# Designing a nanobody against a peptidase C39 domain-containing protein

The target is a peptidase C39 domain-containing protein from an Acidobacteriota bacterium.

Target sequence: MHLLGTILVACTLSSVLSAQGTGTTSPGEVPGGDASDNGVWLDVPFFPQRENGCGASSLAMVIQYWKSPPAGDPDVIFSSLYSEEQQGIPASRLTEYLEANGFHAFTFRGDLSEAKKHLLKGRPLIVSLKRSTLHYVVVVGFDEQEKVVLLNDPAVKKLSKMDEREFLKSWKPTDHWTLLAVPDGTLQ

Starting nanobody, numbered sequentially along the chain: QVQLVESGGGLVQAGGSLRLSCAASGLTFSDYTMGWFRQAPGKEREFVAAITWDGSTKYADSVKGRFTISRDNSKNTQYLQMNSLKPEDTAVYYCAAALGRAFGTSLAYDYWGQGTQVTVSS

Folding the sequences together gives this model.
């Protein structure tokens, strides 16, 4: 499949959002023995993006969710993958980097109900959203009572809440572009 | 091959304390989140506590303030200190290990121990 119109080099220029760290609230409790009627929040580390760096930050957050540092250093990822021509990181370079670094990477057209199943299995997702521009964020959880998706948005903050309807509206222009990364050992 | 072996279970009176240990082998312990789950007779397995490789912790509400999870990476061992035990804490306690930081979602845990019985008499 040739993805001519879906090379998702997406990043707004970021102001220096150094170390806000204000999204320090604990995850919503995933019940041990009760029905999962509240949702889930995965403890995904947060890295604010630098200029044109949402792909590098999103990748770093997912890698460091799975592996200890020094794996997933956002500055190393940016330096390795940034394309001057694209003014960002092409989507194909995200998957290539992951596969070279001990992950299976899958890109696909996402569905909210399937995304929630991945989150319940402890699997954060990188998605491309379009609001004013195309932008990579990490989906880290959801809350069924509030009907929100929980995001680590490298241009904004850790644990940004987005209403499900607004999430779907922003996801639709990218054809629900989704990247799942899992370590090589988890598929056994 | 990965093995998780629990120890420290037993019979204790209400208000008492126990310390569970889980020794791990066959994995790179410092890469794993370690967890405790429990299952009482006739009930579904439930989350108790978890600790990531960098020391972040999460507890079920029913045990907060009474139970403390810790780990010693040099010994490939995690611990659950259980204080102020109640009869409703009676269960088989399972050690579990997961890559990633998924805390209380049992579906994320790849490896499980055989369990150790904790019985709290009134």
């Amino acid at each position: 499949m040739h993805l001519l119109g879906t090379i998702l080099v997406a990043c707004t220029l970021s102001s220096v959002l150094s170390a806000q760290g204000t999204g320090t609230t604990s995850p919503g409790e995933v019940p041990g023995g009760d029905a999962s009627d509240n949702g889930v929040w995965l403890d995904v580390p947060f890295f604010p993006q630098r200029e044109n760096g949402c792909g590098a930050s999103s990748l770093a957050m997912v890698i460091q969710y799975w592996k200890s540092p020094p794996a997933g250093d956002p500055d190393v990822i940016f330096s390795s993958l940034y394309s001057e021509e694209q003014q960002g990181i092409p989507a194909s370079r995200l998957t290539e980097y992951l596969e070279a670094n001990g992950f299976h990477a899958f890109t696909f057209r996402g569905d909210l109900s399937e995304a929630k199943k991945h989150l319940l299995k402890g699997r954060p997702l990188i998605v491309s959203l379009k609001r004013s521009t195309l932008h990579y964020v990490v989906v880290v959880g959801f809350d069924e009572q509030e009907k929100v998706v929980l995001l680590n948005d490298p241009a904004v903050k850790k644990l940004s809440k987005m209403d499900e309807r607004e999430f779907l509206k922003s996801w639709k222009p990218t054809d629900h572009w989704t990247l799942l990364a899992v370590p090589d050992g988890t598929l056994q | 091959q990965v093995q998780l072996v629990e120890s420290g279970g037993g019979l204790v009176q209400a208000g008492g304390s126990l310390r569970l240990s889980c020794a791990a082998s066959g994995l790179t312990f410092s890469d794993y989140t370690m967890g405790w789950f429990r299952q009482a007779p006739g009930k579904e397995r439930e989350f108790v506590a978890a600790i990531t490789w960098d020391g972040s912790t999460k507890y079920a509400d029913s045990v907060k303030g009474r139970f403390t999870i810790s780990r010693d990476n040099s010994k490939n061992t995690q611990y659950l200190q259980m204080n102020s035990l109640k009869p409703e804490d009676t269960a088989v306690y399972y050690c579990a290990a997961a890559l990633g930081r998924a805390f209380g979602t049992s579906l994320a845990y790849d490896y499980w121990g055989q369990g150790t019985q904790v019985t709290v008499s009134s």

All structures and binding effects described here are computed, and none has been measured.

## 1. S30Y/F103S

Were the binder to carry S30Y/F103S, how would it fare relative to the starting design?

Prediction: Likely far worse. In the starting design, CDR1's Ser30 grazes the target's Ser68, and CDR3's Phe103 rests against the target's Asp43. The mutant cannot be placed reliably on the target. Losing the ring at 103 may remove useful packing, but the bulky tyrosine could also be responsible. The starting sequence remains the working design.

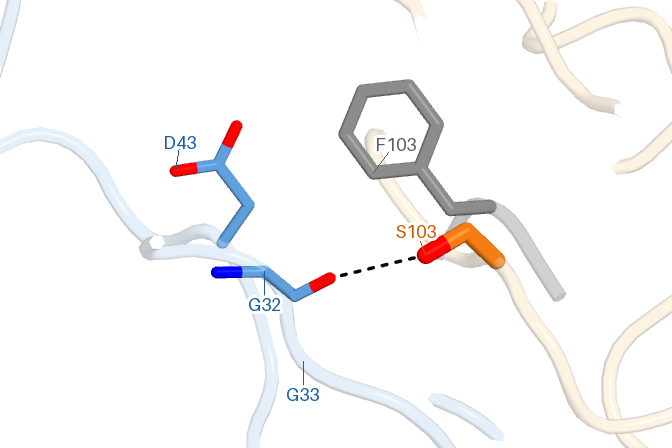
F103S near the target's Gly32, Gly33 and Asp43, with the old side chain gray, the new one orange and target residues blue, as in all close-ups. Here and below, any dashes link polar atoms that lie close in one sampled model; the text counts only contacts that most of the models share.

## 2. Y59Q/G100V

Does Y59Q/G100V improve binding to the target?

Prediction: No, it makes binding much worse. Tyr59 in CDR2 only brushes the target's Glu29, as Gly100 in CDR3 does the target's Tyr65 and Trp66. No dependable binding mode emerges for the mutant. Valine may crowd the loop or forbid a bend that glycine allows, though the two mutations cannot be separated. Neither is kept.

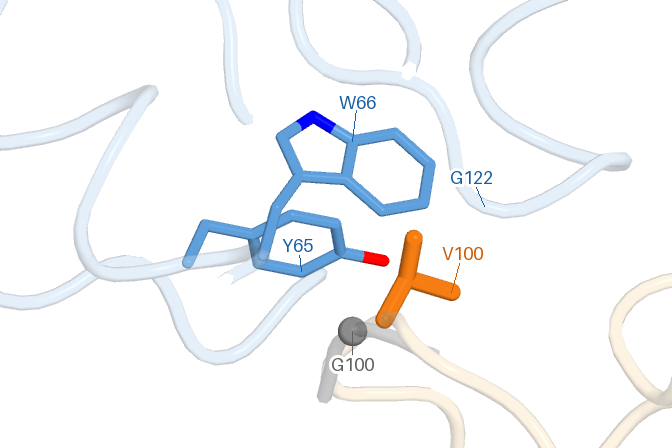
G100V near the target's Tyr65, Trp66 and Gly122, with the mutant laid onto the earlier design's pose.

## 3. Y59F/D110S

True or false: Y59F/D110S strengthens binding to the target.

Prediction: True, binding improves greatly. The binder's position 59 loses its hydroxyl and its faint touch on the target's Glu29, while CDR3's position 110 has no stable contact before or after. These contacts do not explain the gain. Removing a negative charge might suit a site containing the target's acidic Glu29, Asp34 and Asp43. Both mutations enter the working design.

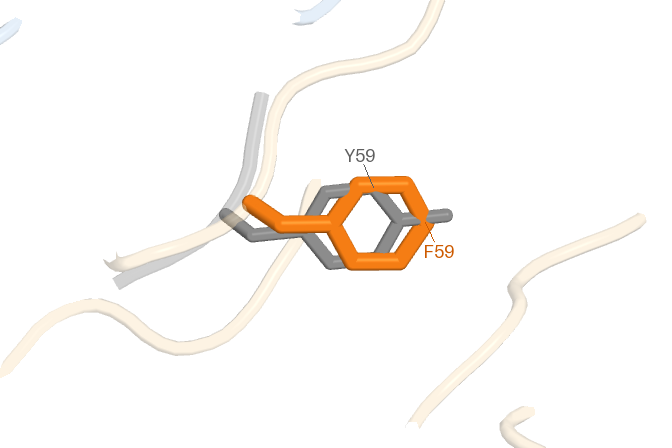
Y59F, with no target residue close enough to be drawn.

## 4. L99M

Does the L99M mutant still hold onto the target as well as the working design?

Prediction: Yes, about as well. Leu99 in CDR3 lies against the target's Trp66 and Thr186. Methionine keeps both contacts and adds the target's Pro183 as the binder shifts position. Either nonpolar side chain seems to suit this patch, and the working design retains leucine.

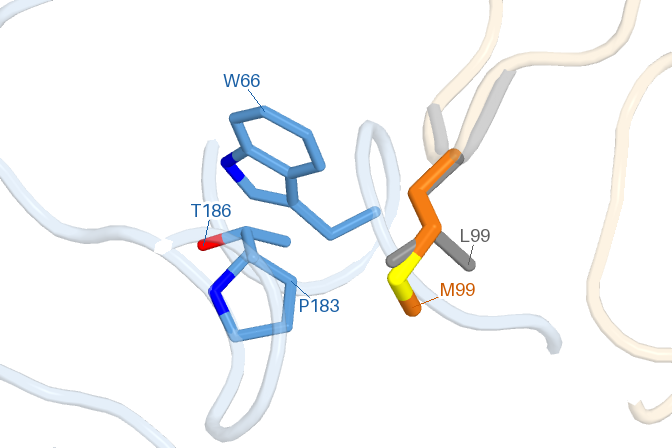
L99M beside the target's Trp66, Pro183 and Thr186.

## 5. S56R/G104A

Is binding gained or reduced with S56R/G104A?

Prediction: Sharply reduced. Ser56 in CDR2 has no lasting contact, while Gly104 in CDR3 skims the target's Gly33 and Asp34. The mutant's placement is uncertain. Even alanine's methyl group could obstruct a close approach between backbones, but the new arginine may contribute too. Both mutations are dropped.

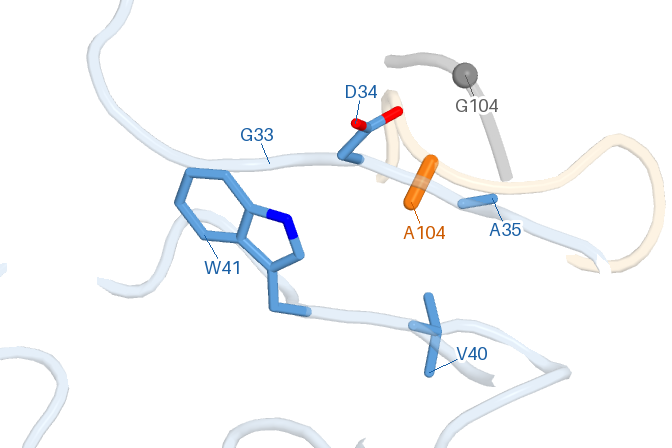
G104A near the target's Gly33, Asp34, Ala35, Val40 and Trp41.

## 6. T52S

Is T52S a neutral change as far as binding goes?

Prediction: No, it is beneficial. Neither threonine nor serine at this CDR2 position makes steady contact, but nearby binder residues gain some. Thr57 forms a backbone-to-backbone hydrogen bond with the target's Val30, Lys58 settles against that valine, and Phe59's backbone bonds to the target's Glu29. Meanwhile, the binder's Thr105 loses its packing with the target's Leu120.

Removing a methyl group may let CDR2 lie more snugly along the target's loop. T52S joins the working design.

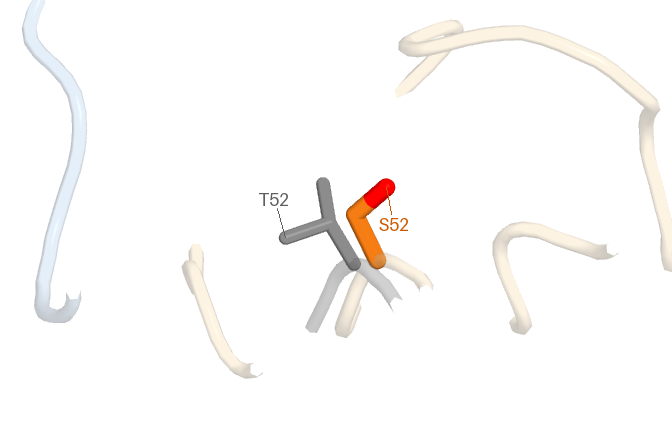
T52S, with no target residue near enough to be shown.

## 7. L99Y/R101Q

How would a binder carrying L99Y/R101Q fare relative to the working design?

Prediction: Likely far worse. The binder's Leu99 now nestles against the target's Trp66, Pro183 and Thr186. Arg101, also in CDR3, forms a salt bridge with the target's Asp43, leans on its Pro45 and Tyr65, and shares a backbone hydrogen bond with that tyrosine.

The mutant yields no trustworthy complex. Uncharged glutamine cannot make the salt bridge, and tyrosine may be too large at 99. The pair is discarded.

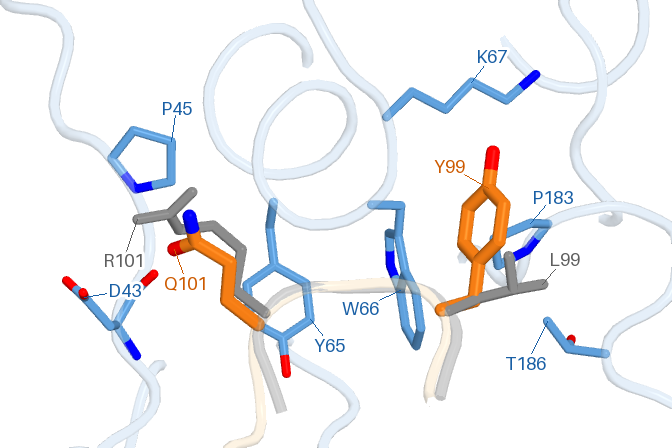
L99Y/R101Q near the target's Asp43, Pro45, Tyr65, Trp66, Pro183 and Thr186.

## 8. F59H/S106R

Does F59H/S106R improve binding to the target?

Prediction: Yes. The binder's His59 keeps the backbone hydrogen bond to the target's Glu29 and adds another through its polar ring, which phenylalanine cannot do. The binder's Thr57 also gains a hydrogen bond to this glutamate, while framework Lys64 loses its salt bridge to it.

CDR3's position 106 makes no consistent contact as serine or arginine. The new bonds are a plausible source of the gain, although added positive charge could also help. Both mutations are carried forward.

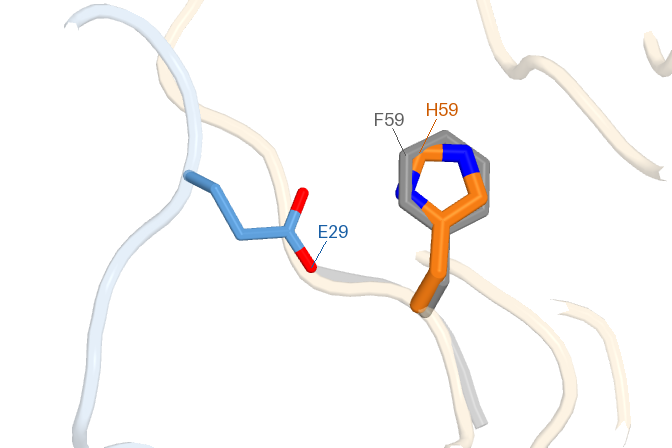
F59H beside the target's Glu29.

## 9. L99M/R101K

True or false: L99M/R101K strengthens binding to the target.

Prediction: False; binding gets much weaker. The binder's Met99 touches the same target residues as leucine. Its Lys101 keeps the backbone bond and packing with the target's Tyr65, but loses the salt bridge to the target's Asp43 and the contact with its Pro45.

Because L99M alone is roughly neutral in an earlier design, R101K is the likely cause. Positive charge seems insufficient without arginine's reach and broad guanidinium group. The working design is unchanged.

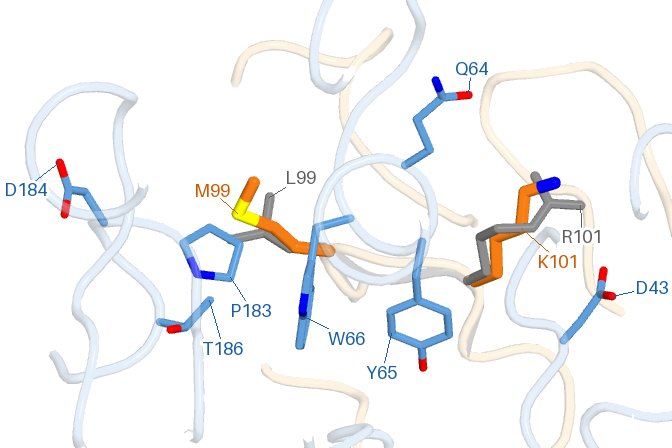
L99M/R101K near the target's Asp43, Tyr65, Trp66, Pro183 and Thr186.

## 10. K58Y/T105Y

Does the K58Y/T105Y mutant still hold onto the target as well as the working design?

Prediction: No, it holds on far less well. The binder's Lys58 donates hydrogen bonds to the backbone of the target's Val30 and Pro31. Tyrosine loses these and instead lies against the target's Val30, Gly32 and Gly33.

In CDR3, Thr105 lightly touches a broad target patch including Asp34, Val40, Leu42 and Leu120. Tyr105 presses against the target's Gly32 to Ala35 and Val40 to Leu42, bonding to the backbone of its Gly33 and Trp41. The binder's Arg101, however, slips off the target's Pro45. The new contacts apparently fail to repay what is disturbed, and neither mutation is kept.

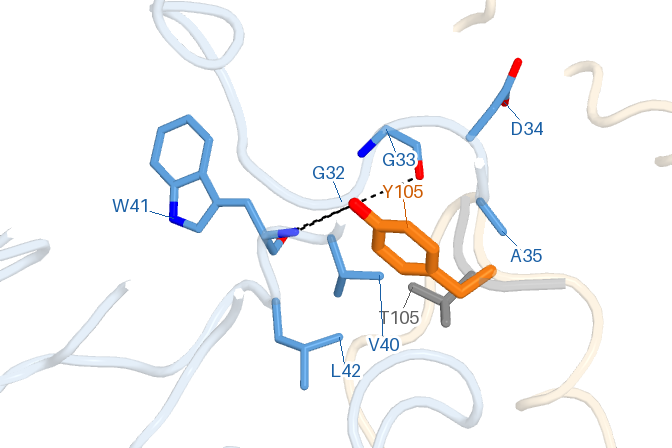
T105Y among the target's Gly32 to Ala35 and Val40 to Leu42.

## 11. A102P/T105S

Is binding gained or reduced with A102P/T105S?

Prediction: Reduced. CDR3's position 102 makes only glancing contacts as alanine or proline, and Ser105 gains a hydrogen bond to the backbone of the target's Leu120. The binder's Arg101 moves its backbone bond from the target's Tyr65 to its Asp43 and loses contact with its Pro45. Rigid proline may reshape the loop next to this arginine, though the serine's share is unknown. The pair is set aside.

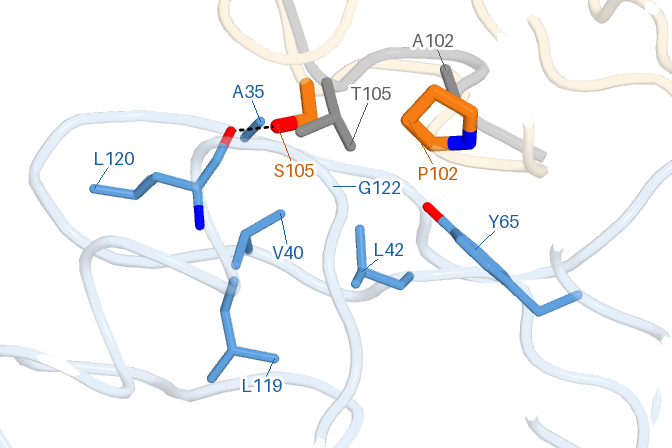
A102P/T105S near the target's Val40, Leu42, Tyr65, Leu120 and Gly122.

## 12. F103M

Is F103M a neutral change as far as binding goes?

Prediction: Yes, roughly neutral. The binder's Phe103 covers the target's Val30, Gly33 and Asp43, and methionine reaches all three. The binder's Arg101 trades packing against the target's Pro45 for its Asp43, with no evident cost. Nonpolar bulk and reach seem to matter more at 103 than an aromatic ring. Phenylalanine stays.

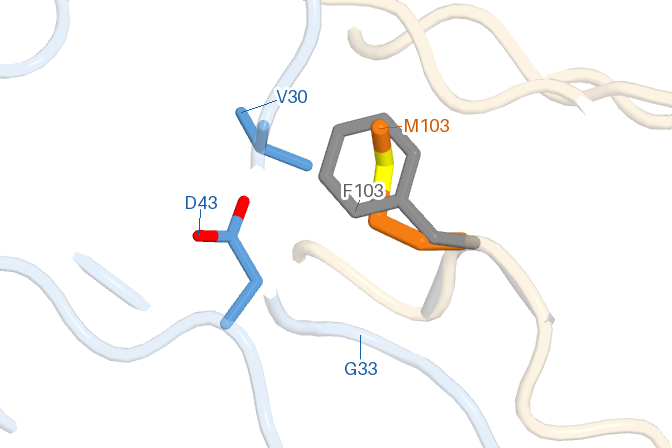
F103M beside the target's Val30, Gly33 and Asp43.

## 13. L99F/R101F

Were the binder to carry L99F/R101F, how would it compare with the working design?

Prediction: Likely far worse. The mutant finds no convincing position on the target. Phenylalanine at the binder's 101 cannot replace arginine's salt bridge to the target's Asp43, and a rigid ring at 99 may fit poorly against the target's Trp66, Pro183 and Thr186. Either could contribute, and neither is adopted.

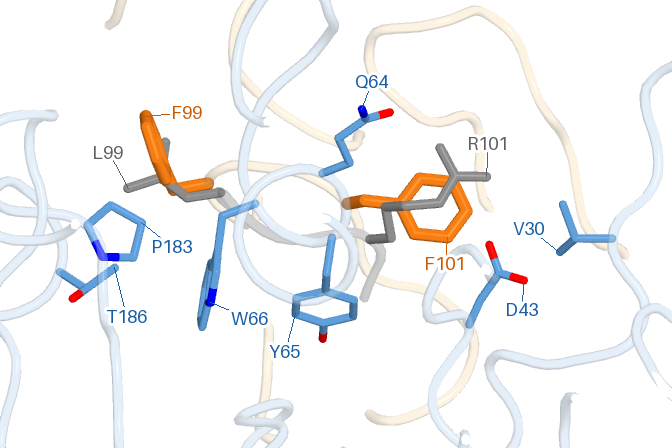
L99F/R101F near the target's Asp43, Tyr65, Trp66, Pro183 and Thr186, with the mutant laid onto the earlier design's pose.

## 14. F103V

Does F103V improve binding to the target?

Prediction: No, it makes binding worse. The binder's Val103 meets the target's Leu42 instead of its Val30, Gly33 and Asp43. Despite some new contacts elsewhere, CDR2's Trp53 loses its packing with the target's Tyr65 and Trp66. Short, branched valine probably cannot span the surface that phenylalanine and methionine cover. The working design keeps Phe103.

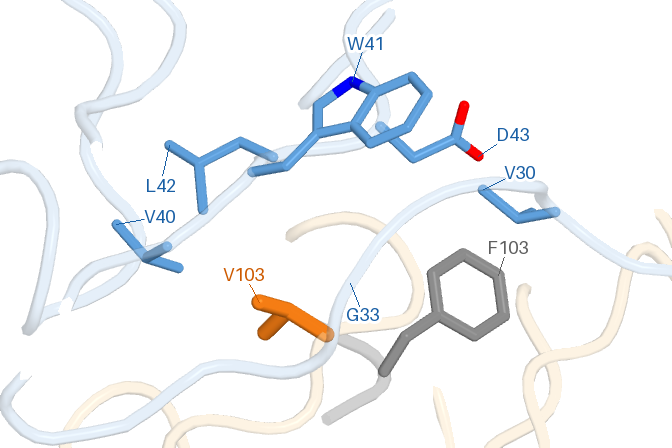
F103V near the target's Val30, Gly33, Leu42 and Asp43.

## 15. T57I/K58L

True or false: T57I/K58L strengthens binding to the target.

Prediction: False; binding gets weaker. The binder's Thr57 makes backbone hydrogen bonds with the target's Gly28 and Val30, plus a hydrogen bond to its Glu29, whereas isoleucine merely grazes them. The binder's Leu58 still touches the target's Val30 but cannot make lysine's hydrogen bonds. In CDR3, Phe103 and Gly104 also lose hold of the target's Gly33.

This target loop, with its available backbone groups, seems to prefer polar partners. The mutations are not kept.

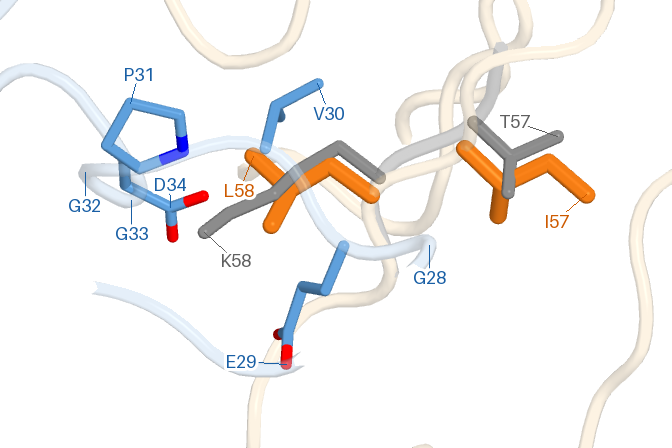
T57I/K58L along the target's Gly28 to Asp34.

## 16. T105K

Does the T105K mutant still hold onto the target as well as the working design?

Prediction: No, it holds on far less well. In place of threonine's light touches, the binder's Lys105 gains a salt bridge to the target's Asp34, packing with its Val40 and Leu42, and a hydrogen bond to its Trp41 backbone. Yet the binder's Lys58 loses its bond to the target's Pro31, and both Phe103 and Gly104 let go of the target's Gly33.

The long side chain probably displaces its neighbors, costing more than the salt bridge returns. Thr105 stays.

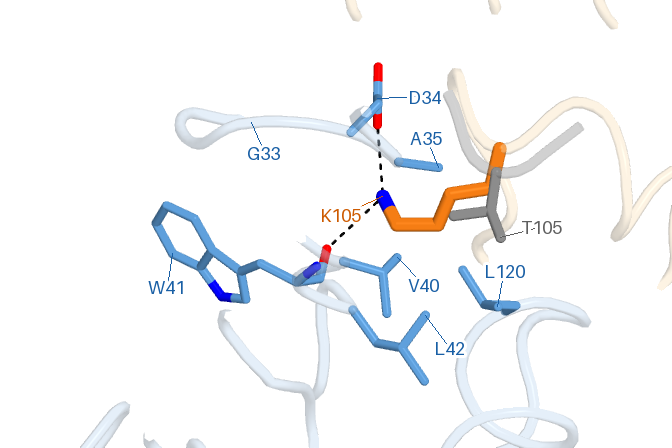
T105K near the target's Asp34, Val40, Trp41, Leu42 and Leu120.

## What the predictions favor

The best design overall is mutant 8, which carries T52S/Y59H/S106R/D110S. It is predicted to bind far better than the starting nanobody, and its interface is modelled with confidence.

Final sequence: QVQLVESGGGLVQAGGSLRLSCAASGLTFSDYTMGWFRQAPGKEREFVAAISWDGSTKHADSVKGRFTISRDNSKNTQYLQMNSLKPEDTAVYYCAAALGRAFGTRLAYSYWGQGTQVTVSS

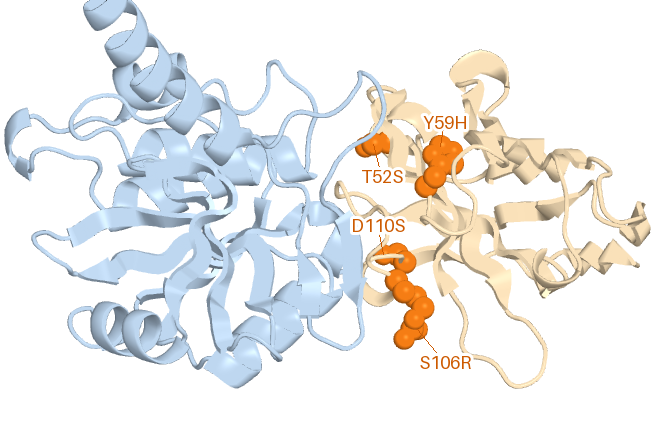
The whole final complex, with the target pale blue, the binder pale orange and side chains that differ from the start as orange spheres.

In CDR2, the predictions favor polar residues along the target's Gly28 to Pro31: Thr57, Lys58 and His59 supply hydrogen bonds, apparently helped by a small serine at 52. The binder's Trp53, never mutated here, covers the target's Tyr65 to Ser68.

In CDR3, they favor arginine at 101 for the target's Asp43, leucine or methionine at 99 for its Trp66, and phenylalanine or methionine at 103 for its Val30 and Gly33. The binder's Gly104 bonds backbone to backbone with the target's Gly33, Thr105 fits lightly beside it, and Leu107 rests on the target's Leu120 and Lys121. The binder's Ser110 and Arg106 make it more positive, though each arrives with another mutation and its own value is unknown.

The predictions argue against replacing the binder's Arg101, even with lysine, shortening 103, enlarging 105, or making both 57 and 58 nonpolar. Paired mutations also suggest caution with rings at 99, proline at 102 and replacements for the glycines at 100 and 104. Above all, this target appears to reward keeping both binder loops seated more than adding contacts at any one position.